Client: A tyrosine stands out on the strands of my target, the bacterial large ribosomal subunit protein bL25.

The target reads: MATDILLNVELRERTGKGGSRQARRENRVPAILYGGKEAPVSISLDRIEILKALNTGKFLSNLVEIEHKGKKQFVIPQDVQFHPVTEVALHVDLYRVKEDQLVKVEVPVHFTGEDVSPGIKRGGSLNIVRHTVELEVPAGHIPEFLTGDVSSLDIGDNVKISNIELPKDATPTITDRDFTIATIVGRTASAKADDAEDDAAEEEGEAEA

My starting minibinder reads: GEKKRILRRQFRKMVEDYYKEMRDLLEFLIKKGYSDEEQRKLLKQWRERFRQKLERYKELLKEFEQ

Consultant: That is target Y34, which lies against both binder helices. Every structure and outcome here is a computed prediction, with no experiment behind it.

Client: Binder L43 rests on that tyrosine, and F50 on target Q81. What does L43D+F50Y do to binding strength?

Consultant: Predicted strength falls sharply, and no reliable pose emerges. Aspartate probably suits an aromatic neighbour poorly, but either swap could be responsible. We keep the start as the working design.

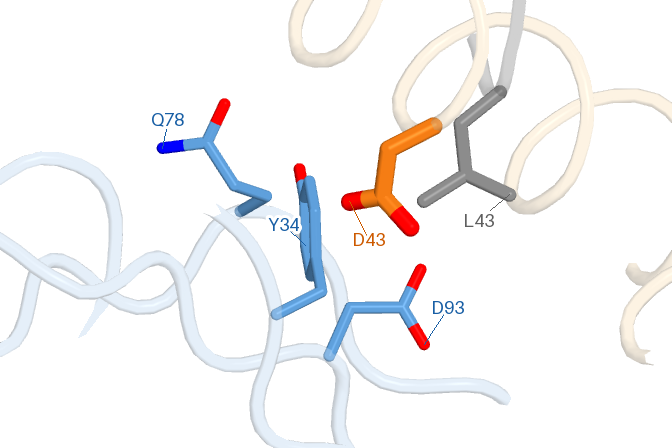
L43D laid onto the earlier pose near target Y34, Q78 and D93, with the old side chain gray, the new one orange and target residues blue. Throughout, dashed lines are the polar contacts of just the one model drawn; the text goes by what most predictions agree on, which may be fewer bonds.

Client: Binder Y19 touches target P30 and H91 and hydrogen-bonds to the L90 backbone, while M22 touches I32 and H91. How does Y19E+M22A affect the bound state?

Consultant: Its predicted stability barely changes, so neither swap stays. A22 loses steady contact, but E19 still touches target H91, forms a salt bridge with R12 and hydrogen-bonds to S20 and S42. Polar gains may offset lost packing.

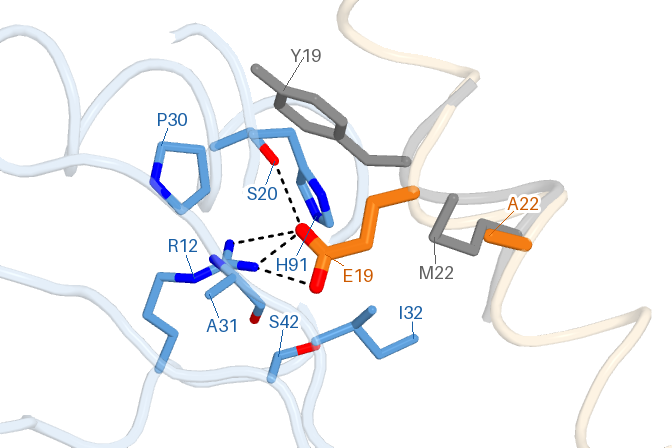
Y19E+M22A beside target R12, S20, I32, S42 and H91.

Client: Binder D36 sits against target G35 and Y95, hydrogen-bonding to Y95 and the G36 backbone. Does D36T hold on as well?

Consultant: No, it is predicted to hold less well and is dropped. Threonine touches those residues without the hydrogen bonds, which suggests that aspartate's carboxylate matters here.

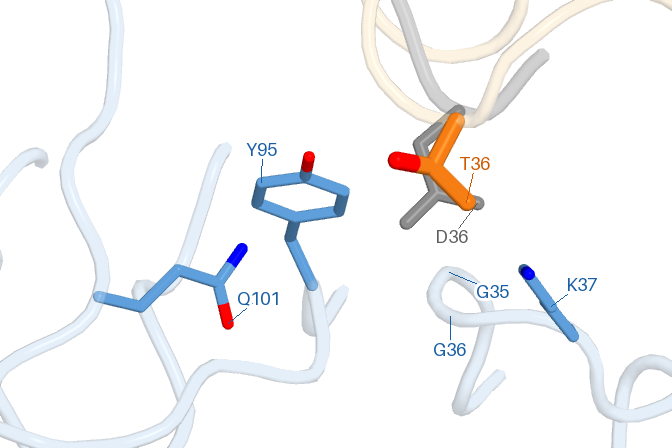
D36T beside target G35, G36 and Y95.

Client: Binder I30 leans on target loop residues K37 and E38. With I30H as the only difference, would binding stay the same?

Consultant: No, predicted binding increases, and H30 joins the working design. It extends the packing to target A39 and P40 and hydrogen-bonds to the backbone of E38 and A39. A polar ring can engage the loop's backbone as isoleucine cannot, which probably explains the gain.

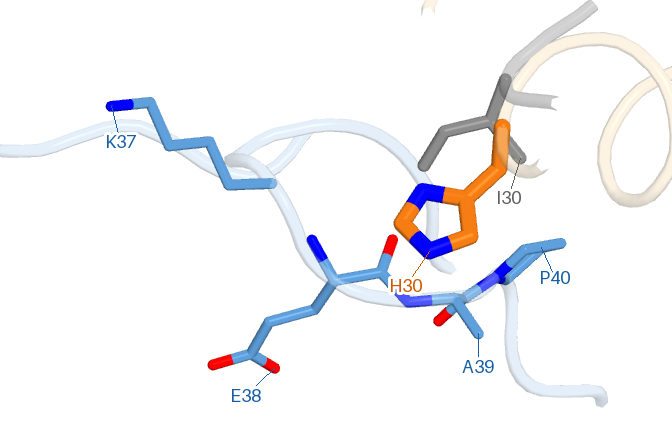
I30H along target K37, E38, A39 and P40.

Client: Binder E37 forms a salt bridge with target K104. Binder R40 touches target Y34 and Y95 and hydrogen-bonds to Q78 and the K104 backbone. Does binding go down after E37W+R40T?

Consultant: No, it is predicted to stay about level, and the pair is set aside. W37 lies against target K104, and T40 hydrogen-bonds to Y34. The original charges appear replaceable.

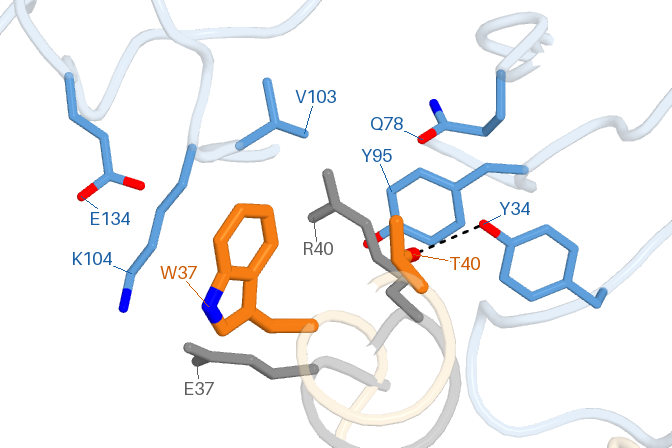
E37W+R40T near target Y34, Q78, Y95 and K104.

Client: With binder H30 bonded to that loop and F50 on target Q81, which way does H30L+F50Y push binding?

Consultant: Steeply downward in the prediction, so both are dropped. L30 touches only target K37, while Y50 meets Q81 and H91. Losing the loop's hydrogen bonds plausibly hurts, though F50Y may contribute too.

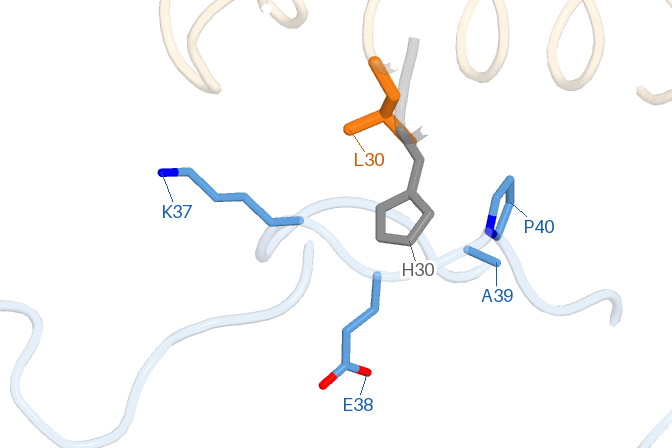
H30L beside target K37, E38, A39 and P40.

Client: Binder V15 only grazes target L90. What is the impact of V15F on binding strength?

Consultant: Predicted strength is essentially unaffected, and valine stays. The ring reaches target L90 and H91, but binder Y19 loses its packing on L90, so one contact may simply replace another.

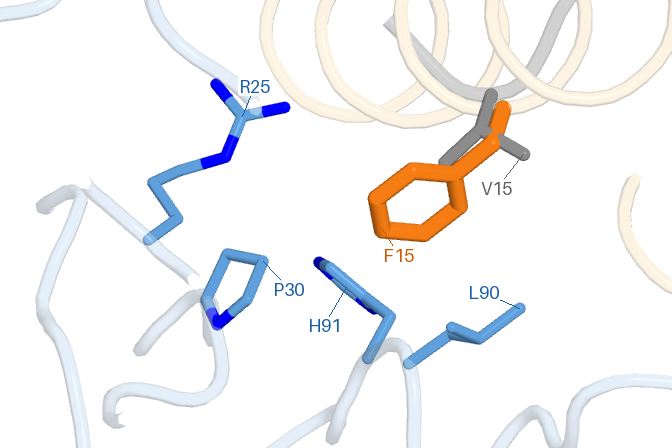
V15F near target P30, L90 and H91.

Client: Binder L26 nestles against target I32, Y34 and P40, and F50 still meets Q81. What happens to the bound state with L26V+F50Y?

Consultant: It is strongly destabilised in the model, and we keep neither. V26 retains its neighbours and Y50 gains a hydrogen bond to target Q81, while binder H30 loses its backbone bonds. F50Y is common to all the large drops so far, so its added hydroxyl is suspect, although it never appears alone.

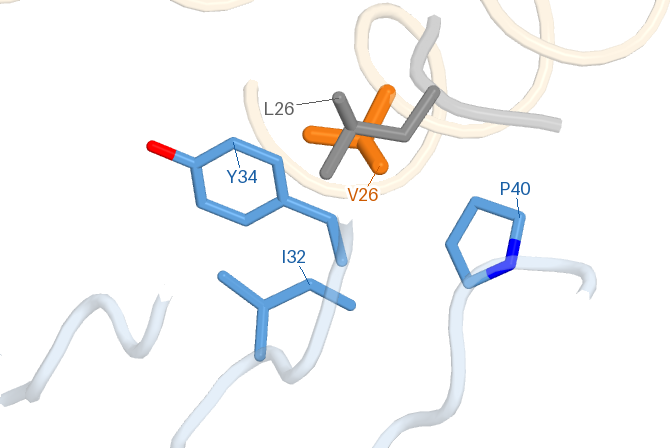
L26V beside target I32, Y34 and P40.

Client: Binder F11 covers target H83 and P84, and D36 bonds to G36 and Y95. Does F11W+D36N grip as well as the working design?

Consultant: No, the predicted grip is weaker, so the pair goes. W11 keeps the same partners, and N36 keeps the bond to target G36 but loses that to Y95. This echoes D36T, though tryptophan could share the blame.

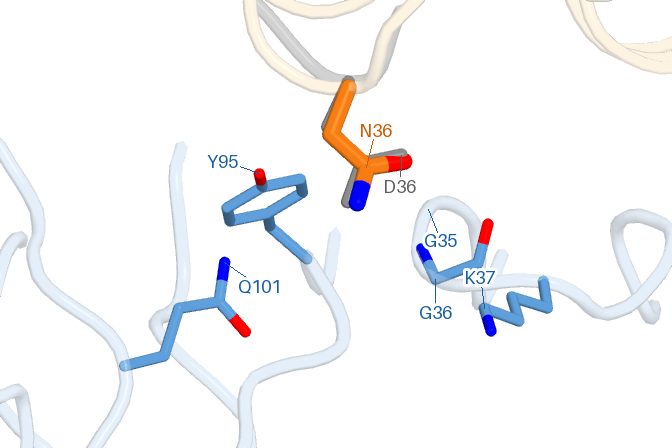
D36N near target G35, G36 and Y95.

Client: Back to binder R40, which touches target Y34 and Y95 and bonds to Q78 and K104. Would R40I alone leave binding the same?

Consultant: Yes, about the same by prediction, and R40 remains. Isoleucine touches both tyrosines without the hydrogen bonds. As with threonine, arginine's polar tip seems dispensable.

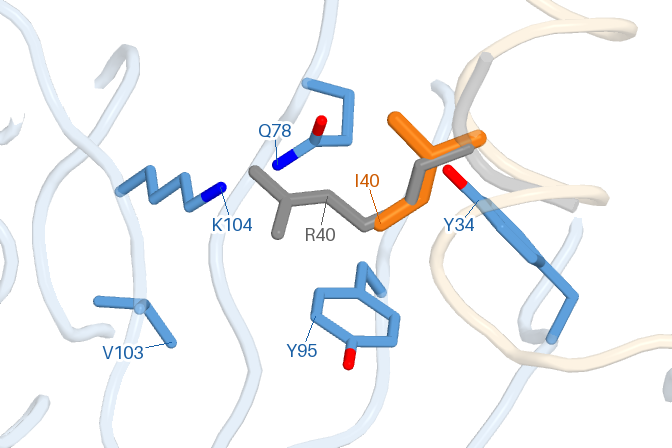
R40I near target Y34, Q78 and Y95.

Client: Binder Y19 now lies on target L90 and H91, and L26 on I32, Y34 and P40. Does Y19L+L26A lower binding?

Consultant: No, predicted binding rises instead, and both enter the working design. L19 meets target P30 and H91, while A26 touches just P40. Elsewhere, binder Y18 reaches target Q81 and binder Q39 reaches Y34. Smaller side chains may let the helices settle better, but neither swap can claim the gain alone.

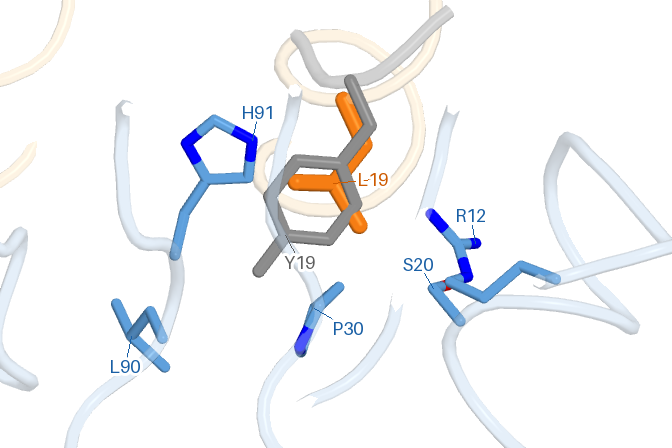
Y19L near target P30, L90 and H91.

Client: Binder M22 now touches only target H91. In which direction does M22W move binding?

Consultant: Downward, the prediction says, so methionine stays. Tryptophan spreads across target I32, Y34, H91 and D93, but binder Y18 leaves Q81. The bulky ring may disturb the fit around it despite touching more.

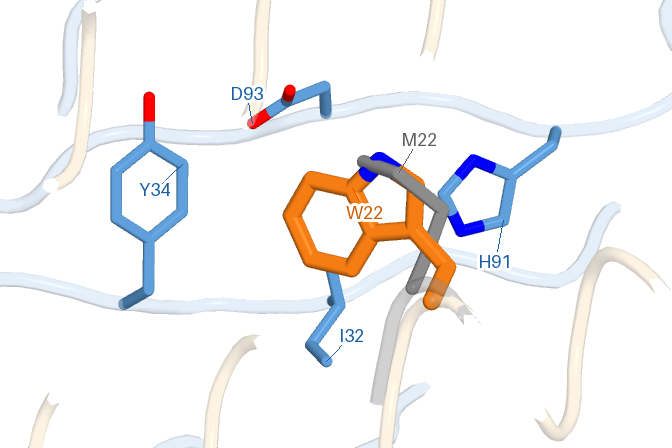
M22W among target I32, Y34, H91 and D93.

Client: Binder R47 forms salt bridges with target D79 and D93. How does R47Y affect binding strength?

Consultant: Predicted strength drops greatly, with no dependable pose, and the swap is discarded. My inference is that a rigid aromatic ring is a poor match for this acidic, polar patch.

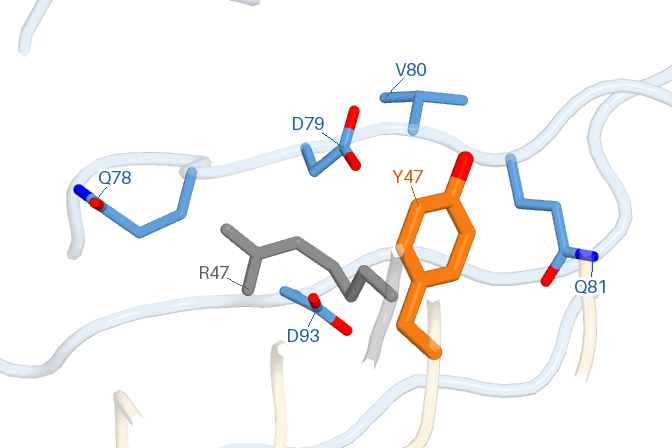
R47Y near target D79, Q81 and D93.

Client: Binder R23 touches target I32 and hydrogen-bonds to S42, while D36 bonds to G36 and Y95. How would you describe the bound state with R23K+D36Y?

Consultant: It is modelled as less stable, so neither is kept. K23 retains only target I32. Y36 touches Y95 and V103 without hydrogen bonds, and binder R40 loses both tyrosines. Replacing D36 is again a plausible cause, though it is not isolated here.

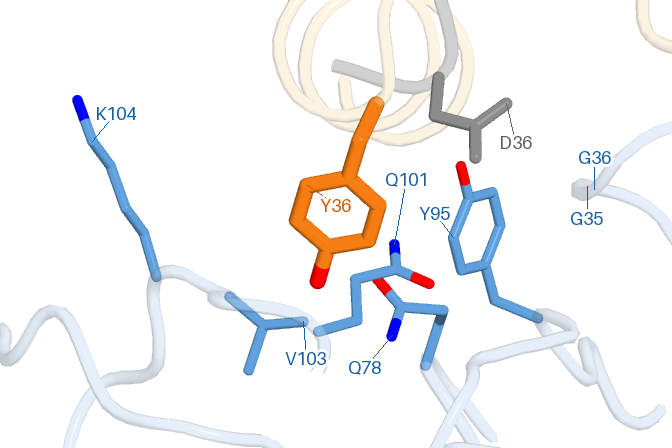
D36Y near target G36, Y95 and V103.

Client: Binder A26 touches just target P40. Does A26M hold the target equally well?

Consultant: No, its predicted hold is weaker, and alanine stays. Methionine adds target I32 and Y34, but binder Y18 loses Q81 and H91, and binder Y57 loses P84. A long side chain here may shift the binder off other contacts.

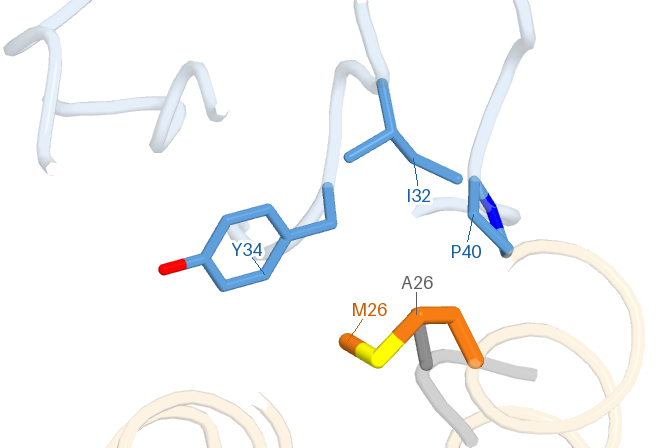
A26M beside target I32, Y34 and P40.

Client: Binder E37 pairs with target K104, and R47 with D79 and D93. If E37D+R47N were the only difference, would binding be unchanged?

Consultant: No, it is predicted to increase, and the working design takes both. D37 has no steady contact, while N47 hydrogen-bonds to target D79, Q81 and D93. Binder Y18 also gains a hydrogen bond to target H91, and binder E27 a salt bridge with R14, though R23 leaves I32 and S42. A compact amide may suit this patch without needing a charge, but the swaps come together, so the credit is uncertain.

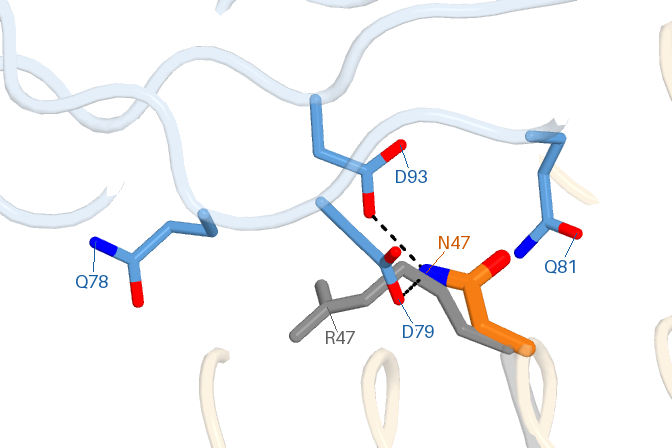
R47N among target Q78, D79, Q81 and D93.

Client: Binder L61 hardly reaches target V85. Does binding fall after L61W?

Consultant: No, it stays roughly level in the prediction, so leucine remains. Tryptophan does rest on target V85, but contact at this edge seems to add little.

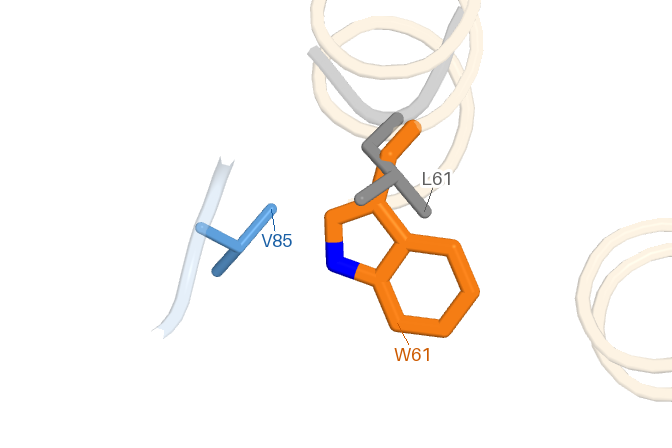
L61W beside target V85.

Client: Which design is best overall?

Consultant: The one carrying Y19L+L26A+I30H+E37D+R47N. It is predicted to bind far better than the start, with a confidently modelled interface.

Its sequence is: GEKKRILRRQFRKMVEDYLKEMRDLAEFLHKKGYSDDEQRKLLKQWNERFRQKLERYKELLKEFEQ

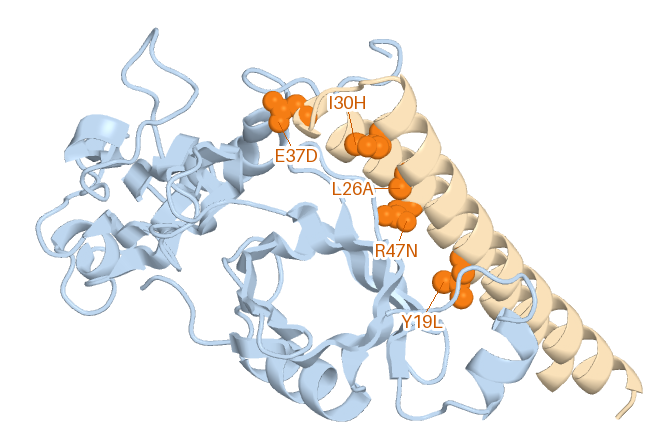
The final complex, with the target pale blue, the binder pale orange and side chains that differ from the start as orange spheres.

Client: What does this target want from a binder?

Consultant: The predictions favor hydrogen bonding at particular spots: binder H30 against the backbone around target E38, binder D36 against G36 and Y95, and binder N47 among D79, Q81 and D93. The single swaps I30H and D36T give the clearest evidence, while N47's support comes from a pair.

Between these spots they favor modest nonpolar side chains: binder L19 and M22 on target H91, A26 by P40, and L43 on Y34. Binder F50 on target Q81 and F11 on H83 and P84 complete the surface, though neither is changed alone. Binder positions 15, 37, 40 and 61 look tolerant.

They argue against tryptophan at binder position 22, methionine at 26, tyrosine at 47 and giving up aspartate at 36. Less certainly, they disfavor tyrosine at 50 and aspartate at 43. On this surface, a larger side chain that touches more does not reliably improve predicted binding.